Nanobody design against a bacterial peptidoglycan binding-like domain-containing protein

This site poses a problem of mixed chemistry: its helices and adjoining loops set hydrophobic side chains among charged and polar ones, so a binder must cover greasy surface without stranding charges. The target is a bacterial peptidoglycan binding-like domain-containing protein, possibly just one domain of it, and the binder is a nanobody (VHH). All structures and binding effects described here are computed, not measured.

Target sequence: MSNNSEIKCLQTFLKSQGVDIYPEGFVTGYFGSLTRSAVIRFQEKYRVEILAPLGLFSGTGVVGPATRIKINFFLSDG

Starting nanobody: QVKLQQSGGGLVQPGGSLRLSCAASESLSSFNIMGWYRQAPGNQRELVATITSGRSAYYADSVKGRFTISRDNAKNTVYLQMNNLEPGDTAVYYCNLEVPRRGFRLDEYWGQGTQVTVSS

The two are predicted to dock like this:
């Protein structure tokens, strides 16, 4: 995920999930360590939907297909 | 196309107060973030404050304790109450609306800007 706009969309979404997910809340357009940690927390909050189907216990911090599907469930069609 | 109509702003003495308003032209039923950015001459546009449709607020360190962001979702309007204004707050203030969409797209809208000048 190298598109600045896609990263901003991700960061905006993570901010919407609350301080327990993304306490820093920066919408920079750069996927850095704070954003990665927020993705991990999001994945672990929704472990049943995101991680369990992949056979994983811990968050990966990688926004792959399963993570994208869960995020898109929260987002509206544009 | 969503349009953002800004109001407020103007000239004020140091220590004074102003309230900025920004109304979106359409009702917004999906998650979104509204906020305020500012730009002084010779500087990059900087974040001042944001507030989610769930009313979670963020502030830049330079304005914490002096500025308060709020929103009225029924009126599709965001407000910035600016207290204890300082000359360093002089800038053009821009309203911003961000709407994350499926497919990791971001719809982004900007107001036209309003001048805030803090001078004795």
């Amino acid at each position: 995920m190298s598109n600045n706009s896609e990263i901003k969309c991700l960061q905006t979404f993570l901010k919407s999930q609350g301080v327990d997910i993304y306490p820093e809340g920066f919408v920079t357009g750069y996927f850095g360590s704070l954003t990665r940690s927020a993705v991990i927390r999001f994945q672990e909050k929704y472990r049943v939907e995101i991680l369990a189907p992949l056979g994983l216990f811990s968050g990966t911090g990688v926004v792959g297909p399963a993570t994208r599907i869960k995020i898109n469930f929260f987002l509206s069609d544009g | 196309q969503v349009k953002l109509q800004q109001s407020g702003g103007g000239l004020v003495q140091p220590g004074g107060s102003l309230r900025l308003s920004c109304a979106a032209s359409e009702s917004l039923s999906s998650f979104n973030i509204m906020g305020w950015y500012r730009q002084a001459p010779g500087n990059q546009r900087e974040l001042v404050a944001t507030i989610t449709s769930g009313r979670s607020a963020y502030y830049a360190d330079s304005v914490k304790g002096r500025f308060t962001i709020s929103r009225d979702n029924a009126k599709n309007t965001v407000y910035l109450q600016m207290n204890n204004l300082e000359p360093g707050d002089t800038a053009v203030y821009y309203c911003n609306l961000e709407v994350p969409r499926r497919g990791f797209r971001l719809d982004e809208y900007w107001g036209q800007g309003t001048q805030v000048t803090v001078s004795s």

Numbering is sequential along each chain, with no antibody scheme applied. Swaps are always in the nanobody, and each candidate is compared with the parent sequence, the best design up to that point.

Candidate 1. Leucine goes in place of CDR3 Phe104, which lies against target Met1, Glu6, Leu10, Val63, Arg68 and Ile71. The predicted effect on binding is detrimental, and the parent sequence stays. The variant cannot be placed reliably on the target. Leucine is hydrophobic too, but probably lacks the ring's reach and flat face.

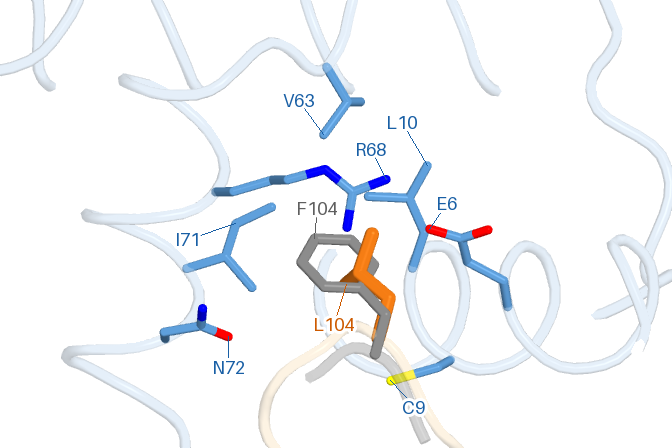
Leucine in place of Phe104 near target Leu10, Val63 and Ile71, with the old side chain gray, the new one orange and target residues blue. Throughout, dashed lines are the polar contacts of just the one model drawn; the text follows the consensus of the predictions, so the two can differ.

Candidate 2. Valine goes in place of CDR1 Leu28, which has no lasting target contact, and asparagine in place of CDR2 Tyr58, which rests on target Lys15, Glu24 and Gly25 and hydrogen-bonds to the Tyr22 backbone. This variant wins on predicted affinity, and both swaps are carried forward. Val28 stays clear, while Asn58 only grazes target Lys15, Pro23 and Glu24. The thinner contacts do not explain the gain, and neither swap can be credited alone.

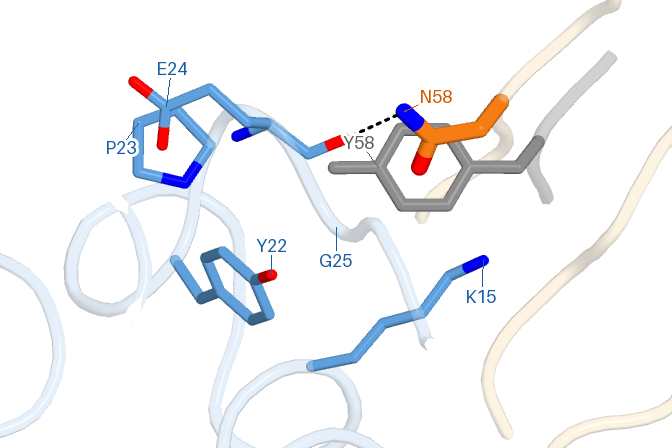
Asparagine in place of Tyr58, with target Lys15, Tyr22 and Glu24.

Candidate 3. Arginine goes in place of CDR1 Ser30, which makes no consistent contact. The swap makes for a better predicted binder and joins the parent sequence. Arg30 forms no persistent contact either, so attraction to nearby target Asp77 is only a possible explanation.

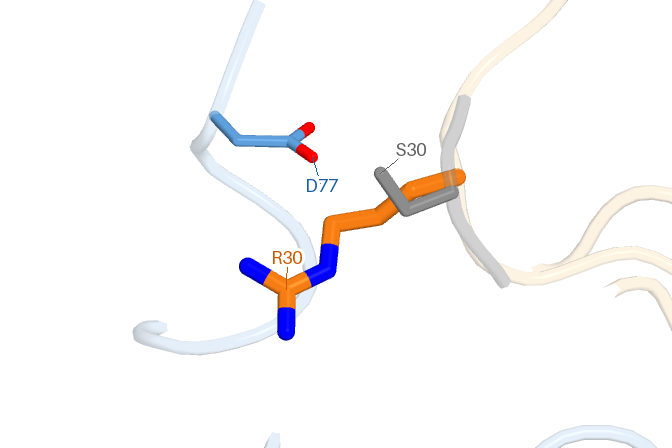
Arginine in place of Ser30, with target Asp77.

Candidate 4. Leucine goes in place of CDR1 Ile33, which sits against target Thr12 and Lys15, and tryptophan in place of Phe104, now lying against target Glu6, Leu10, Val63, Arg68, Ile71 and Asn72. The computed effect is strongly detrimental, and neither swap is kept. No dependable complex emerges. The larger ring may not fit, though altered branching at position 33 could also be responsible.

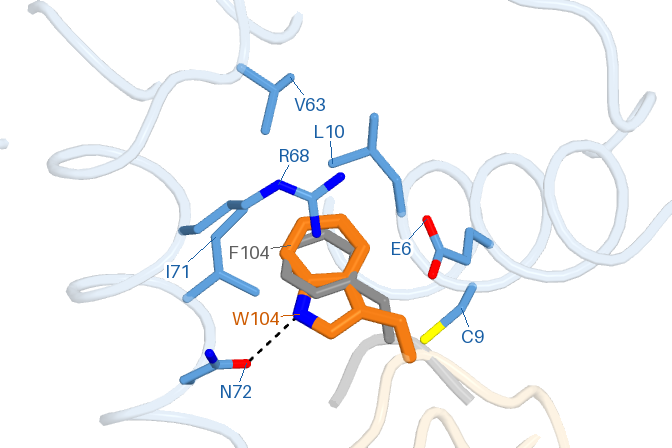
Tryptophan in place of Phe104, with target Leu10, Arg68 and Ile71.

Candidate 5. Methionine goes in place of Phe104, in that same hydrophobic patch, and isoleucine in place of CDR3 Arg105, which brushes target Cys9. The variant loses to the parent sequence on predicted affinity and is dropped. Ile105 still brushes Cys9, but Met104 retains only target Glu6 and Leu10. Poorer coverage of the patch is the likelier cause, although the swaps are not separated.

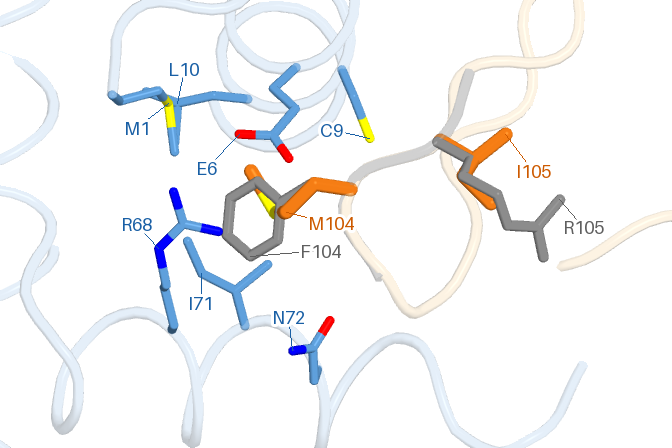
Methionine in place of Phe104 and isoleucine in place of Arg105, with target Glu6, Cys9 and Leu10.

Candidate 6. Proline goes in place of Asn58, which skims target Lys15, and tyrosine in place of CDR3 Gly103, whose backbone hydrogen-bonds to target Asn72. Together they make for an essentially unchanged binder in the prediction, so the parent sequence stands. Both contacts survive, the hydrogen bond presumably because it needs no particular side chain. Binder Arg30 gains a salt bridge to target Asp77, while binder Arg102 and Phe104 lose touch with Asn72.

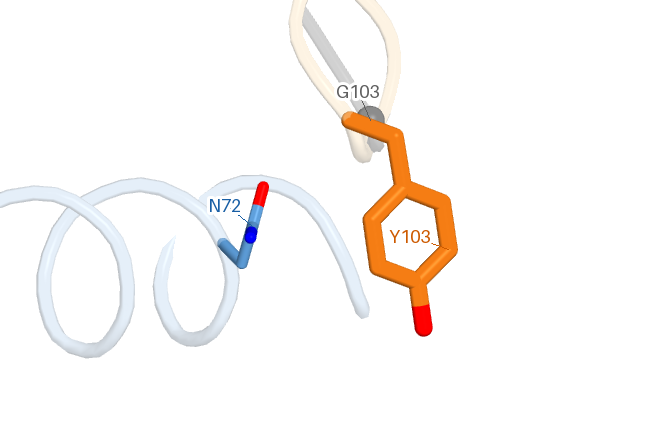
Tyrosine in place of Gly103, with target Asn72.

Candidate 7. Arginine goes in place of Phe104, whose neighbors include target Leu10, Val63, Ile71 and Arg68. The modelled effect on binding is severely detrimental, and the swap is discarded. No credible binding arrangement is found. A positive charge is probably costly among hydrophobic side chains and beside another arginine, even with target Glu6 nearby.

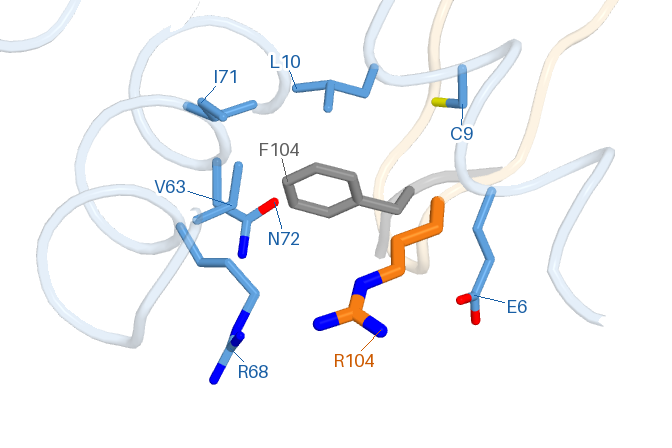
Arginine in place of Phe104, with target Glu6, Leu10 and Arg68.

Candidate 8. Serine goes in place of CDR2 Thr52, which meets target Lys15 and Ser16, and methionine in place of CDR3 Glu108, which just reaches target Lys8. The variant roughly ties on predicted affinity and is not adopted. Ser52 keeps only Lys15, and Met108 has no regular contact. Lys15 trades its hydrogen bond with binder Thr50 for bonds with Asn58 and the Ser56 backbone, and binder Arg30 pairs with target Asp77. These gains and losses may cancel.

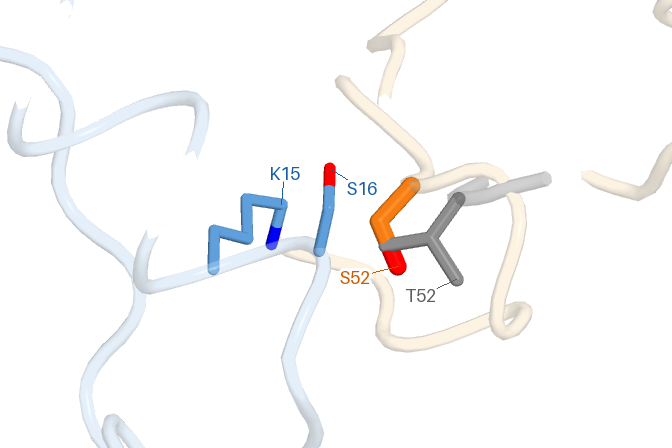
Serine in place of Thr52, with target Lys15 and Ser16.

Candidate 9. Phenylalanine goes in place of CDR3 Arg102, which lies along target Asn72, Leu75 and Ser76. This makes for a worse predicted binder, so arginine stays. Phe102 keeps Asn72 and Ser76 but loses Leu75. Binder Arg30 bridges to target Asp77 and Phe104 reaches target Met1, evidently without compensating. A flexible side chain with a polar tip probably suits this partly polar surface better than a rigid ring.

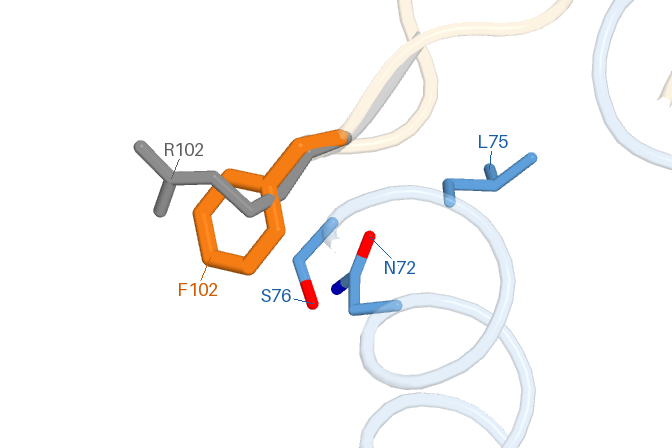
Phenylalanine in place of Arg102, with target Asn72, Leu75 and Ser76.

Candidate 10. Serine goes in place of CDR1 Asn32, which has no stable contact with the target. The predicted effect is favorable, and the swap is carried forward. Ser32 also stays off the target, while binder Phe104 gains contact with target Met1. An indirect effect on loop shape is possible, but the contacts do not establish a cause.

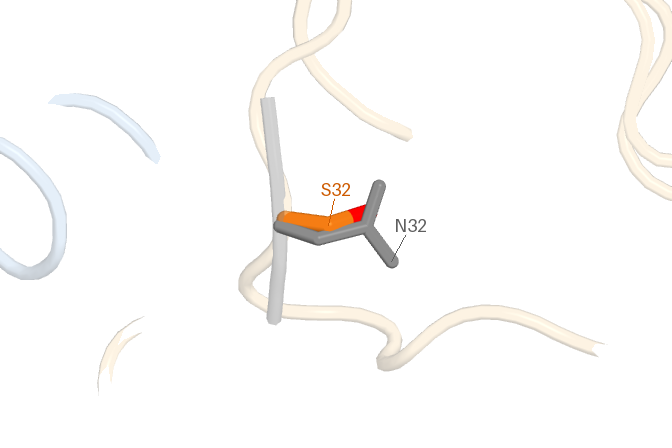
Serine in place of Asn32, with no target residue close enough to be drawn.

Candidate 11. Asparagine goes in place of CDR2 Ser56, which grazes target Val19, and leucine in place of CDR3 Glu98, which lightly touches target Thr12 and Val27. The variant wins on computed affinity and becomes the parent sequence. Asn56 settles against Val19, while Leu98 keeps the same faint contacts. Binder Asn58 gains a hydrogen bond to target Lys15, and Phe104 gains contact with target Val63. Closer packing and removal of a charge beside Val27 could both help, but their shares are unknown.

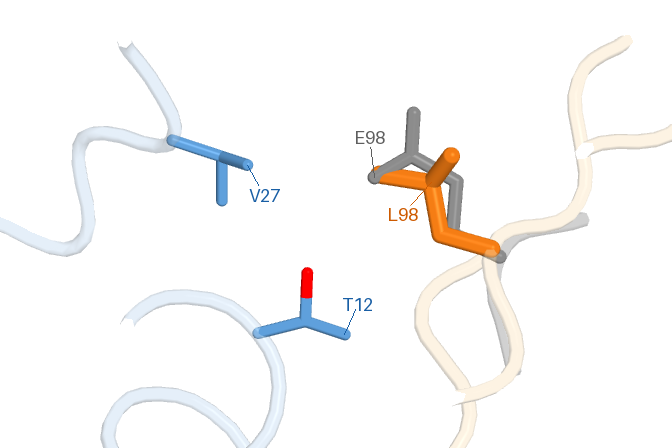
Leucine in place of Glu98, with target Thr12 and Val27.

Candidate 12. Valine goes in place of CDR3 Arg101, which skims target Cys9 and Leu75, and tyrosine in place of CDR3 Leu106, which nestles against target Lys8, Cys9 and Thr12. The pair makes for a much worse predicted binder and is set aside. The complex cannot be modelled with confidence. Position 106 is the more closely packed, so crowding by tyrosine is a plausible but unproven cause.

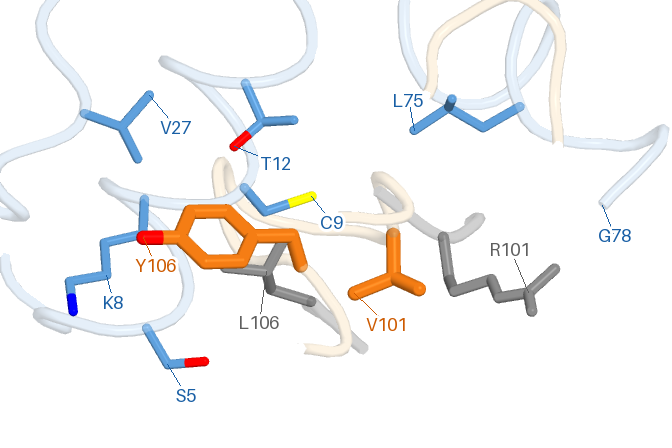
Tyrosine in place of Leu106 and valine in place of Arg101, overlaid on the parent's pose, with target Lys8, Cys9, Thr12 and Leu75.

Candidate 13. Isoleucine goes in place of Arg101, at the fringe of target Cys9 and Leu75. The predicted effect is about neutral, and the parent sequence is retained. Ile101 makes the same light contacts, and binder Arg102 gains a hydrogen bond to target Ser76. The charge at 101 appears dispensable, which points further toward tyrosine in candidate 12, although isoleucine is not valine.

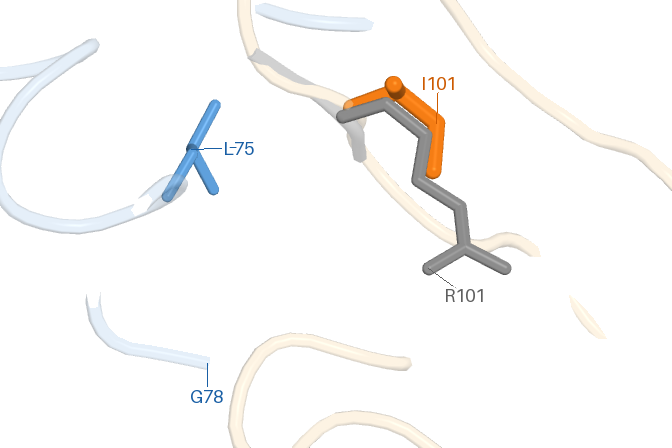
Isoleucine in place of Arg101, with target Leu75 and Gly78.

Candidate 14. Glutamine goes in place of Phe104, which spans target Met1, Glu6, Leu10, Val63, Arg68, Ile71 and Asn72, and alanine in place of Arg105, at the edge of target Cys9. The variant loses heavily on predicted affinity, and both swaps are dropped. Its position on the target is uncertain. A polar amide is probably a poor substitute for the ring, though alanine may contribute.

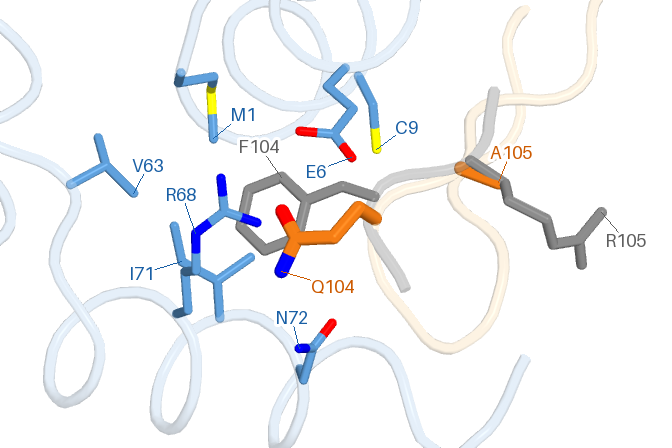
Glutamine in place of Phe104 and alanine in place of Arg105, overlaid on the parent's pose, with target Cys9, Val63 and Ile71.

Candidate 15. Arginine goes in place of Leu106, which rests against target Lys8, Cys9 and Thr12. The swap is expected to make a far worse binder, so leucine stays. No trustworthy bound structure results. Arginine likely fits this spot poorly, and its charge may be repelled by Lys8.

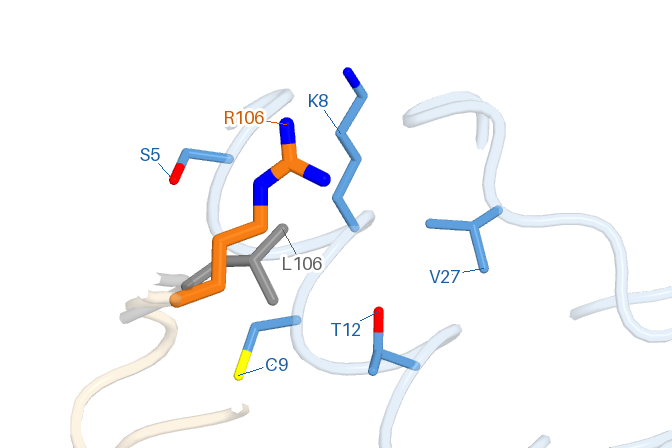
Arginine in place of Leu106, overlaid on the parent's pose, with target Lys8, Cys9 and Thr12.

Candidate 16. Phenylalanine goes in place of Leu98, which brushes target Thr12 and Val27, and tyrosine in place of Leu106, beside target Lys8, Cys9 and Thr12. The predicted effect is strongly detrimental, and neither swap is kept. Phe98 now meets Lys8 and Thr12, while Tyr106 shifts to target Ser5. Binder Ile33 loses target Ser16, Pro100 loses target Phe13, and Thr50 loses its hydrogen bond to target Lys15. The added bulk seems to lever the nanobody out of position, though neither ring is isolated as the cause.

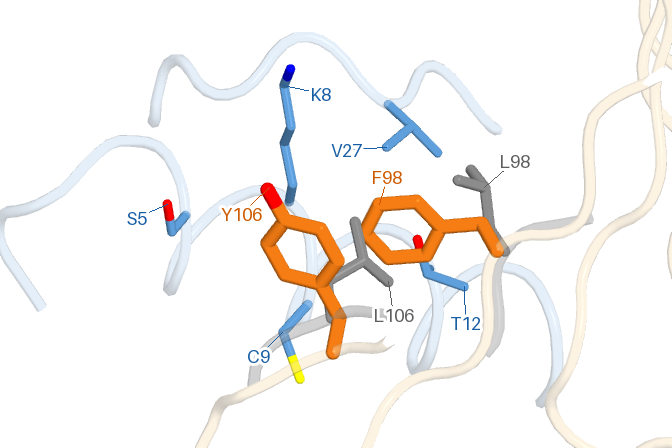
Phenylalanine in place of Leu98 and tyrosine in place of Leu106, with target Ser5, Lys8 and Thr12.

The best design overall is candidate 11, which carries Val28, Arg30, Ser32, Asn56, Asn58 and Leu98. It is predicted to bind far better than the starting nanobody, with a confidently modelled interface.

Final nanobody: QVKLQQSGGGLVQPGGSLRLSCAASESVSRFSIMGWYRQAPGNQRELVATITSGRNANYADSVKGRFTISRDNAKNTVYLQMNNLEPGDTAVYYCNLLVPRRGFRLDEYWGQGTQVTVSS

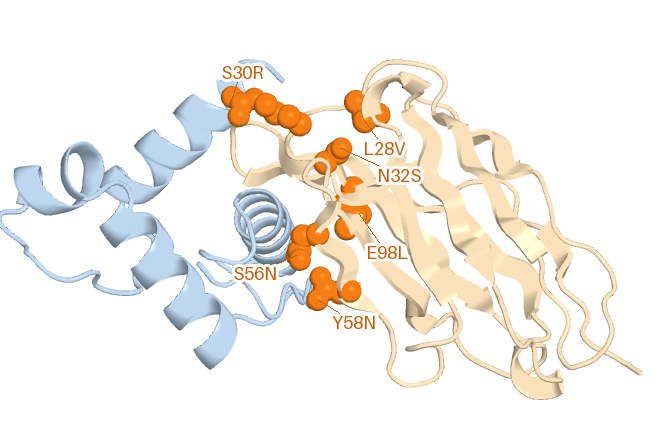
The whole final complex, with the target pale blue, the nanobody pale orange and side chains that differ from the start as orange spheres.

The predictions favor a binder anchored by CDR3, with phenylalanine at 104 covering target Leu10, Val63 and Ile71, and a compact leucine at 106 against target Lys8, Cys9 and Thr12. They prefer arginine to phenylalanine at 102, along target Asn72, Leu75 and Ser76, while the bond from 103 to Asn72 comes from the backbone. Binder Phe31, Ile33 and Pro100 add hydrophobic cover over the target helix from Thr12 to Ser16, although none is tested alone. In CDR2, small polar Thr50 and Asn58 hydrogen-bond to target Lys15, and Asn56 meets target Val19.

The predicted gains come from the margins and from CDR1 positions with no direct contact, so these are the places to explore. The predictions argue against leucine or arginine at 104 and arginine at 106. On the weaker evidence of paired swaps, they also argue against tryptophan, methionine or glutamine at 104 and tyrosine at 106.